# Fitting a Helical Minibinder to a Nocardia Hsp90-Activator-Like Domain

## How the starting design sits

The target is an Activator of Hsp90 ATPase homologue 1/2-like C-terminal domain-containing protein from Nocardia, and the sequence used here may be one domain of it. The binder is a 93-residue helical minibinder. Everything said here about structure or binding is computed from predicted complexes; none of it has been measured.

Target sequence: MATTRIGTHINAPRSTVYRLLLDGDAVGAWMVPDGMTSEVHRFEPVEGGSFSITITYDASTDAGDTDLQHDAYFGTFRSLVPDEQVVEVLEFVTVRPEMTGAQSVTFTLTDVDGGTLLDVLHEGVPPGLGLADNEGTWQIALTKLASLAERGTID

Starting binder sequence: GRMRKLLKEFKKKFGDLSEKEIILLQAMAVIFLSPDAFPYFSEVRKLVDSGDKDSALELLDELEEKNPNEGFEDYLESLLEEYERRRRRRRRQ

Co-folded model of the target and the binder:
């Protein structure tokens, strides 16, 4: 068992947030752990489309000797509902057996007071990830996403 | 082929790593240097988990031959060194 659910308020329209969830360059910027960079090799944001992302450490110093580290992931977009929901299915490319297995991430977008409530449901969280560490990693990623969405709002 | 030779060489050098771990790191090296190979990672893992190391190594040989990279062995060694270092840290905890 392992499920992480986390929400955040973003001061931008659902359409802006939805676009950033499905923008490969943006995903490479906001969905990355601290101390790492990502490289997006494939990103086909259509139902049944695939994505492949490599994670690289920025520095030679390994400060993150935690269970949250992984080297790559790939998956597919299971469901896309414009401005409302993105469902991804993915797995890690990893040697660590405790980090294997199919995962799903459901992003749900709701209008609130002129902004967006983004709910993230991460299911099938591998036993090698600590629940608190996974939640913290999502908090950091969602803070970056909110910054991009709020900065990129154009009337 | 080449992947089996590298497995034997690196098993001696990285004695704390299992053959399964080394084969999966070989797969990661192939994939990171040739991203079109990403879909094959699950197949390599399935073969390794079922004990069919020979078929896993043959698949990796085929994938690497399709997109040869002069720096492959050096890159693989760097992955092995990093993984071994990280694994040692986790075991101390």
């Amino acid at each position: 068992m392992a499920t992480t659910r986390i929400g955040t308020h973003i001061n931008a329209p659902r359409s802006t947030v939805y676009r950033l969830l499905l923008d490969g360059d943006a995903v490479g910027a906001w969905m990355v752990p601290d101390g790492m960079t990502s490289e997006v090799h494939r990103f086909e944001p259509v139902e049944g489309g695939s994505f492949s992302i490599t994670i690289t450490y920025d520095a030679s110093t390994d400060a993150g000797d935690t269970d949250l580290q992984h080297d790559a992931y790939f998956g597919t977009f299971r469901s896309l509902v414009p401005d409302e929901q993105v469902v991804e299915v993915l797995e890690f490319v990893t040697v660590r057996p405790e980090m294997t297995g199919a995962q799903s991430v459901t992003f749900t977008l709701t209008d609130v007071d002129g902004g967006t409530l983004l709910d993230v449901l991460h299911e099938g969280v591998p036993p090698g990830l600590g629940l608190a560490d996974n939640e913290g990693t999502w908090q950091i990623a969602l803070t970056k996403l909110a910054s991009l969405a709020e900065r990129g709002t154009i009337d | 082929g080449r992947m089996r030779k590298l497995l034997k060489e690196f098993k001696k050098k990285f004695g704390d790593l299992s053959e399964k771990e080394i084969i999966l790191l070989q797969a990661m090296a192939v994939i990171f240097l040739s991203p079109d190979a990403f879909p094959y990672f699950s197949e390599v893992r399935k073969l390794v988990d079922s004990g069919d190391k020979d078929s896993a190594l043959e698949l990796l040989d085929e994938l690497e031959e399709k997109n040869p990279n002069e720096g492959f062995e050096d890159y693989l060694e760097s992955l092995l060194e990093e993984y071994e270092r990280r694994r040692r840290r986790r075991r101390r905890q």

The starting design lies across a set of target strands and the loop that follows them. The binder's helix 2 supplies Glu21, Leu24 and Leu25, which all rest against the target's Val95, and Met28, which sits by Asp71 and Thr94. Further along, Phe32 meets Thr54 and Ala72.

A short loop follows, where the binder's Pro35 touches the target's His41 and Asp36 forms a salt bridge with Arg42. Helix 3 then brings in Phe38, which reaches His41, Ser52, Ala72, Phe74 and Val93. Beside it, Phe41 covers Val93 and Thr94, Ser42 hydrogen-bonds to Glu91, and the side chain of Arg45 hydrogen-bonds to the backbone of Thr94 while lying against Thr100.

Helix 5 forms the outer edge. There the binder's Tyr83 contacts Val95, Arg86 contacts Gln69 and Arg89 contacts Asp62, while Arg90 sits near the target's Arg96, a pairing of like charges.

Each round changes one or two residues of the current best design, called the reference. A mutation is carried forward only if the new design is predicted to bind better.

## The hydrophobic patch between helices 2 and 3

Round 1 makes two mutations, histidine in place of Phe32 and isoleucine in place of Ser42. Together they are predicted to be harmful, so the reference stays as it was. Phe32 had been resting on the target's Thr54 and Ala72, and His32 keeps only a light touch on Thr54. Ser42 gives up its hydrogen bond to Glu91, while Ile42 lies against Phe74 and Glu91 instead. The smaller, more polar histidine probably fills the space by Ala72 less well, but the pair cannot show which mutation matters more.

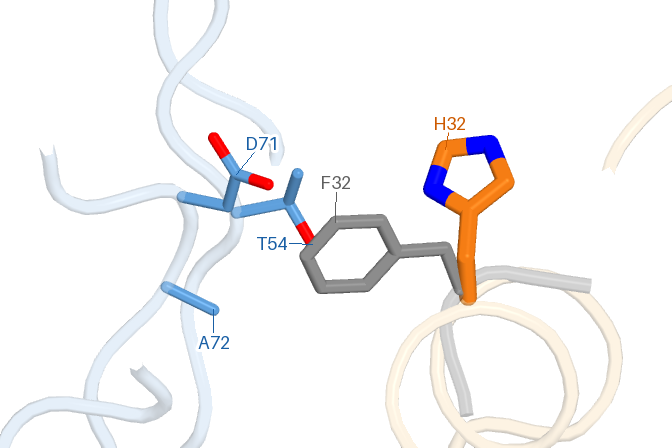
Close-up of histidine in place of the binder's Phe32, with the old side chain in gray, the new one in orange and the target's Thr54, Asp71 and Ala72 in blue. Throughout, dashed lines are the polar contacts of just the one model drawn; the text follows the consensus of the predictions, so the two can differ.

Round 2 puts leucine in place of Phe38. Predicted affinity decreases, and the reference is unchanged. Phe38 spans five target residues, from His41 to Val93, whereas Leu38 reaches only Ser52 and Phe74. The binder's Met28 picks up Val93, which does not make up the difference. Leucine is nonpolar too, so the likely shortfall is size.

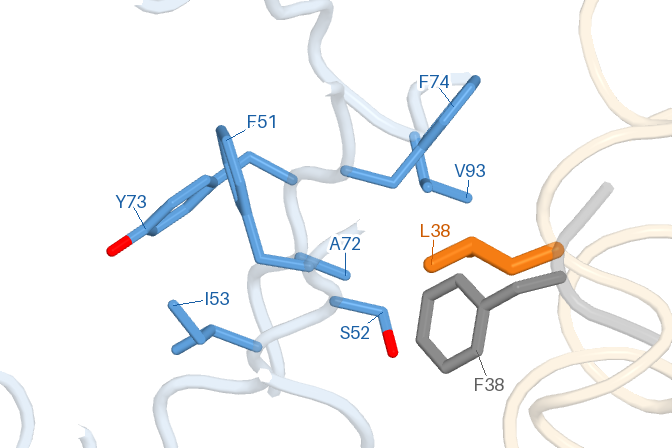
Close-up of leucine in place of the binder's Phe38, near the target's Ser52, Ala72, Phe74 and Val93.

Round 3 combines tyrosine in place of Phe38 with histidine in place of Phe41. The pair is predicted to weaken binding strongly, and the reference is kept. Before the change, the two phenylalanines cover a continuous stretch of the target that includes Ala72, Phe74, Val93 and Thr94. Afterwards the model no longer settles on a trustworthy placement, so the new contacts cannot be read. Both mutations bring polar groups to a largely nonpolar area, a plausible cause, though the blame cannot be divided between them.

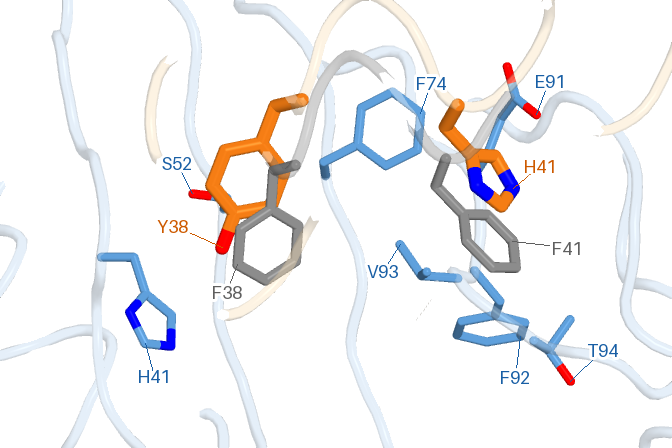
Close-up of tyrosine in place of the binder's Phe38 and histidine in place of Phe41, near the target's His41, Ser52, Phe74, Val93 and Thr94.

Round 4 returns to the same position with methionine in place of Phe38. This one is predicted to strengthen binding, and Met38 becomes part of the reference. It gives up His41 but keeps Ser52, Ala72, Phe74 and Val93, and the neighboring Phe41 now reaches Phe74 as well. Methionine is nonpolar, long and flexible, which may let it follow this surface while leaving room for Phe41.

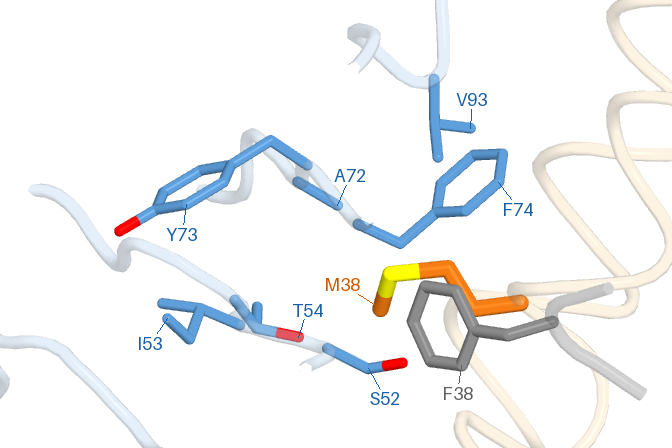
Close-up of methionine in place of the binder's Phe38, near the target's Ser52, Ala72, Phe74 and Val93.

## The connecting loop and the helices beside it

Round 5 places tyrosine in place of Ala37, in the loop just before helix 3. Predicted affinity increases, and Tyr37 joins the reference. Neither the old alanine nor the new tyrosine holds a steady contact with the target. Nearby, the binder's Met38 gains Tyr73 and Pro39 gains Phe74, while Phe41 loses Phe74. These small shifts do not clearly explain the gain.

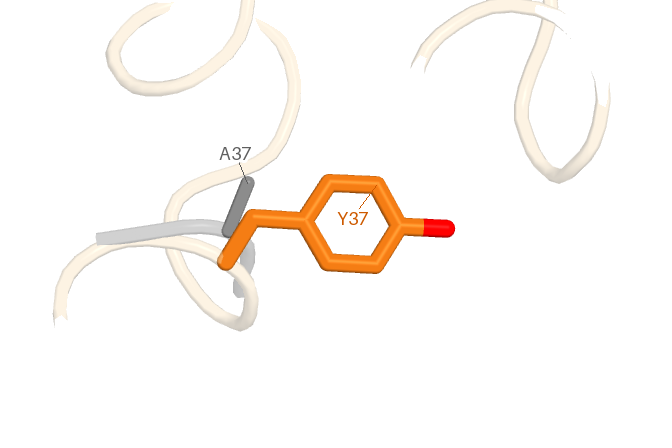
Close-up of tyrosine in place of the binder's Ala37, with no target residue close enough to be drawn.

Round 6 puts alanine in place of Met28, on helix 2. The mutation is predicted to be harmful, and the reference stands. In the current reference Met28 lies across the target's Leu68, Val93, Thr94 and Val95; Ala28 only grazes Val93. The simplest reading is lost bulk, since alanine is too short to cover the same nonpolar ground.

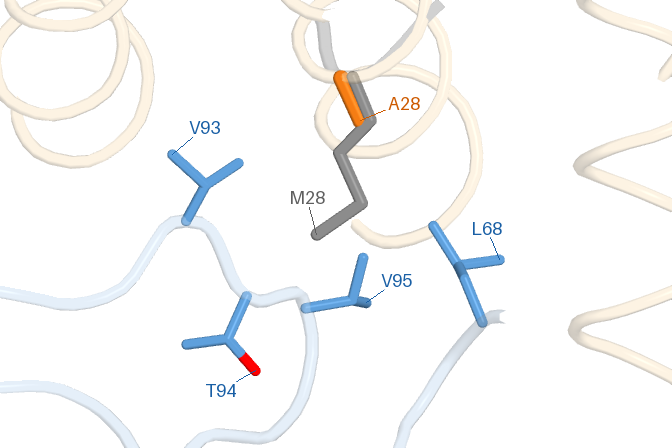
Close-up of alanine in place of the binder's Met28, near the target's Leu68, Val93, Thr94 and Val95.

Round 7 tries tyrosine in place of Phe41, on helix 3. It is predicted to weaken binding by a large margin, so Phe41 stays. Phe41 rests on the target's Val93 and Thr94, but Tyr41 has just a slight contact with Glu91, and the whole binder shifts its pose. Phe32 regains Ala72 but loses His70, Leu25 loses Leu68 and Met38 loses Tyr73. Tyrosine is nearly the same size as phenylalanine, so its added polar hydroxyl is the likelier problem.

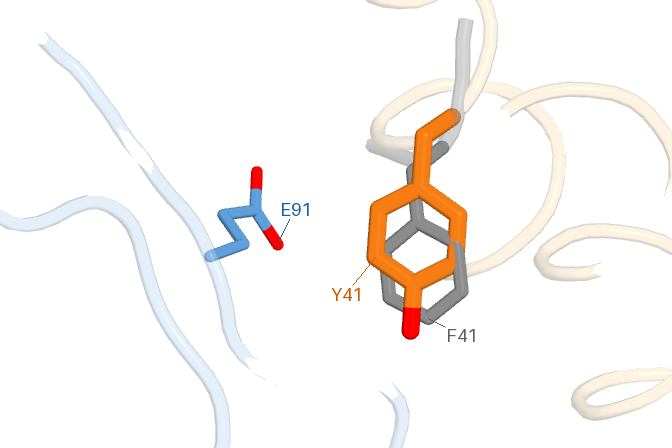
Close-up of tyrosine in place of the binder's Phe41, with the old binder laid onto the new pose and the target's Glu91 drawn.

Round 8 puts lysine in place of Pro35, in the loop. Predicted affinity decreases sharply, and the reference is retained. On paper the lysine looks well placed, because it still touches the target's His41 and adds a salt bridge with Glu39. The pose moves, however. Leu25 loses Leu68, Met28 loses Val93, and the side chain of the binder's Glu82 loses its hydrogen bond to the backbone of Gln69. Perhaps the loop depends on proline's rigidity, which lysine lacks.

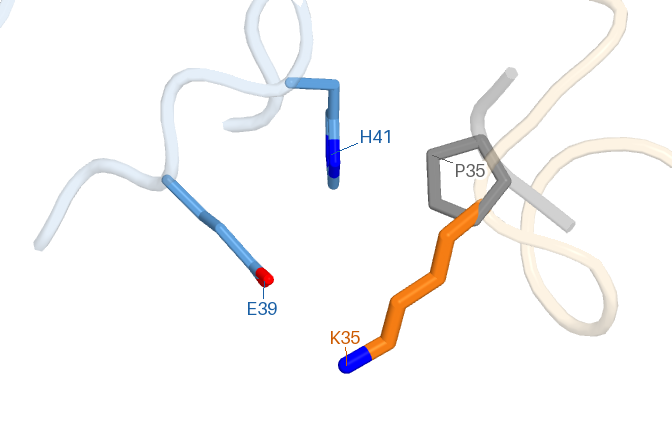
Close-up of lysine in place of the binder's Pro35, near the target's Glu39 and His41.

## The first turn of helix 3 and its surroundings

Round 9 pairs phenylalanine in place of Pro39 with glutamate in place of Arg86. Together they are predicted to be helpful, and both enter the reference. Pro39 had touched only the target's Phe74, while Phe39 spreads over Arg42, Ser50, Phe51, Phe74 and Gly75. On helix 5, Arg86 gives up a hydrogen bond to Thr66 and contacts with Asp67 and Leu68, and Glu86 has no steady contact of its own. The large aromatic ring offers a natural explanation, but this round does not separate the two mutations.

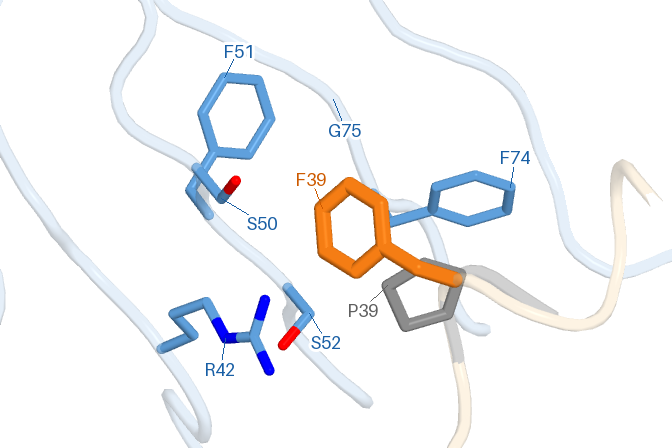
Close-up of phenylalanine in place of the binder's Pro39, near the target's Arg42, Ser50, Phe51, Phe74 and Gly75.

Round 10 brings in valine in place of Leu25 and tyrosine in place of Met38. The two are predicted to be strongly harmful together, and the reference does not change. Val25 keeps only a faint contact with the target's Val95, where Leu25 had rested firmly. Tyr38 holds on to Phe74 but loses Ser52, Ala72 and Val93. The binder also loses the contact from Phe39 to Phe51 and the hydrogen bond from Tyr75 to His70. Less nonpolar contact in both places fits the result, with the shares unknown.

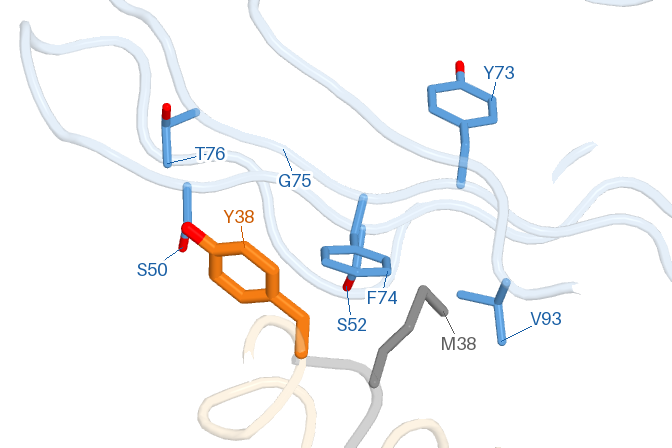
Close-up of tyrosine in place of the binder's Met38, near the target's Ser52, Phe74, Gly75 and Val93.

Round 11 tests histidine in place of Pro35. It is predicted to weaken binding greatly, and Pro35 remains. His35 makes only loose contact with the target's His41, Arg42 and Glu44. Farther away, Ile31 loses Val93 and Phe39 loses both Phe51 and Gly75. As with lysine, a more flexible residue may disturb how the loop positions the helices on either side.

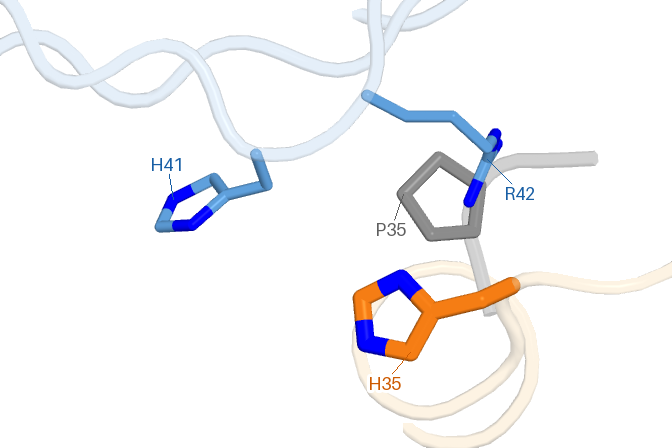
Close-up of histidine in place of the binder's Pro35, with the old binder laid onto the new pose and the target's His41 and Arg42 drawn.

Round 12 combines glycine in place of Phe39 with glutamate in place of Arg90. Predicted affinity decreases, and neither mutation is kept. Gly39 has no side chain to cover the target's Arg42, Ser50, Phe51 and Gly75, and only a weak contact with Phe74 survives. At the far edge, Glu90 forms a salt bridge with Arg96 but now sits near the like-charged Glu98. The lost aromatic ring is the obvious suspect, although this round alone cannot prove it.

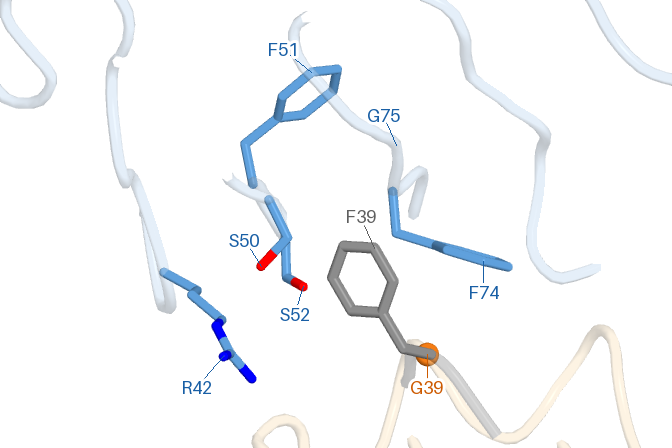
Close-up of glycine in place of the binder's Phe39, near the target's Arg42, Ser50, Phe51, Phe74 and Gly75.

## The charged end of helix 5

Round 13 makes glutamate in place of Arg90 on its own. The mutation is predicted to be harmless, with binding about the same, and the reference keeps its arginine. Arg90 has a salt bridge with the target's Glu98 but sits near the like-charged Arg96. Glu90 loses that salt bridge and faces Glu98 as a like charge, while the binder's Glu86 gains a salt bridge with Arg96. Gains and losses of charge pairing may roughly cancel. The result also makes Gly39 the likelier cause of the drop in round 12.

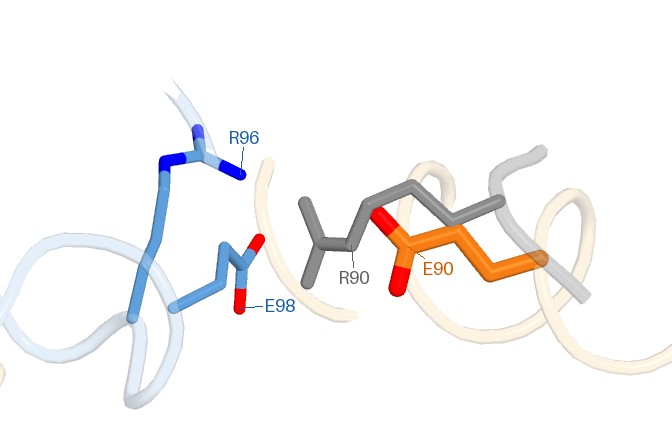
Close-up of glutamate in place of the binder's Arg90, near the target's Arg96 and Glu98.

Round 14 puts serine in place of Arg90. Predicted affinity again hardly moves, so the reference stays put. Ser90 has no steady contact with the target, and the binder's Tyr83 now rests against Arg96. Arginine's attraction to Glu98 and repulsion from Arg96 may largely offset each other, so that little is lost with both.

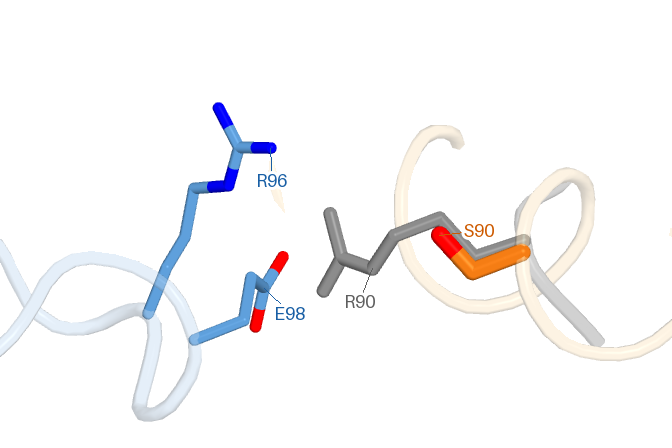
Close-up of serine in place of the binder's Arg90, near the target's Arg96 and Glu98.

## Helix 3's arginine and the loop proline

Round 15 places serine in place of Arg45. It is predicted to be severely harmful, and Arg45 is retained. The arginine side chain hydrogen-bonds to the backbone of the target's Thr94 and lies along Thr100; Ser45 does neither. Glu21 also loses Val95, Ile31 loses Val93 and Phe39 loses Gly75. Serine is probably too short to replace the long arginine.

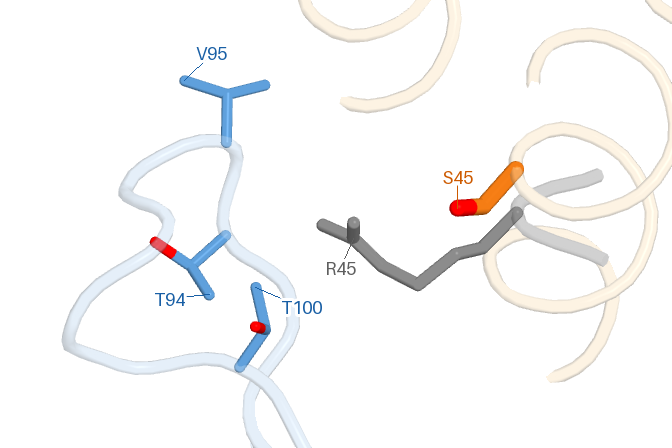
Close-up of serine in place of the binder's Arg45, near the target's Thr94, Val95 and Thr100.

Round 16 puts serine in place of Pro35. Binding is predicted to weaken strongly, and the reference holds. Ser35 still touches the target's His41, yet the pose shifts, and Glu21 loses Val95, Ile31 loses Val93 and Phe39 loses Phe51. The local contact therefore does not account for the drop. Loss of proline's rigidity remains a possible reason.

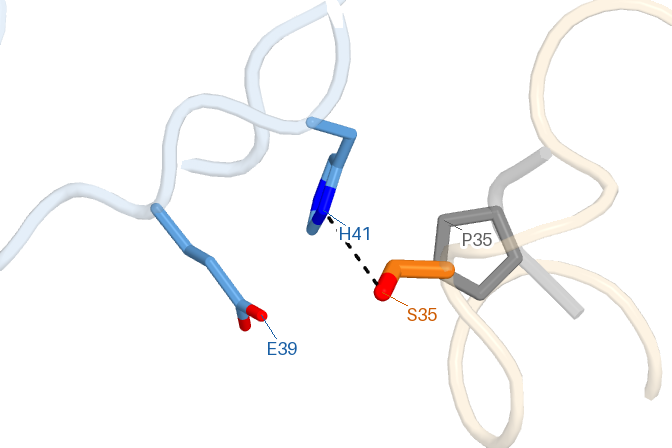
Close-up of serine in place of the binder's Pro35, near the target's Glu39 and His41.

## The final design

The best design is the reference set in round 9. It differs from the start by tyrosine in place of Ala37, methionine in place of Phe38, phenylalanine in place of Pro39 and glutamate in place of Arg86. Its predicted affinity is far higher than that of the starting design, and the model places its interface with confidence.

Final binder sequence: GRMRKLLKEFKKKFGDLSEKEIILLQAMAVIFLSPDYMFYFSEVRKLVDSGDKDSALELLDELEEKNPNEGFEDYLESLLEEYERERRRRRRQ

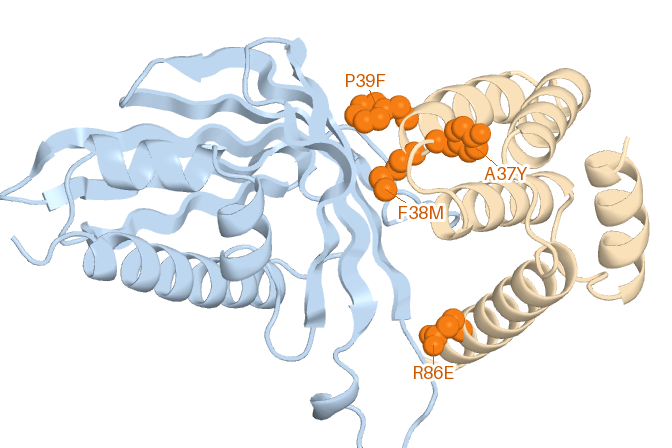
The whole final complex, with the target in pale blue, the binder in pale orange and the side chains that differ from the start as orange spheres.

## What this target wants from a binder

The predictions favor a broad nonpolar surface against the target's Ala72, Phe74, Val93 and Val95. At binder position 38, methionine does best, ahead of phenylalanine and leucine, and tyrosine appears only in pairs that fare badly. Position 41 favors phenylalanine: tyrosine alone is strongly harmful, and histidine falls in a pair. Position 28 needs methionine's length rather than alanine's stub. Phe32 and Leu25 look worth keeping, though their replacements were only tested alongside other mutations.

Position 39 appears to favor a large aromatic side chain that can spread over Arg42, Phe51 and Phe74. The evidence against glycine is fairly good, but the gain over proline came together with Glu86, whose own effect is unknown.

Two positions look especially sensitive. Pro35 should stay, since lysine, histidine and serine are all predicted to weaken binding strongly, even when contact with His41 survives. Arg45 should keep its long, polar reach to the backbone of Thr94. Tyrosine at position 37 is favored over alanine, for reasons the contacts leave open.

Position 90 is forgiving: arginine, glutamate and serine come out about equal beside the target's Arg96 and Glu98. The main things to avoid are polar groups or short side chains in the nonpolar center, and replacements for the loop proline that look attractive only because of one new contact.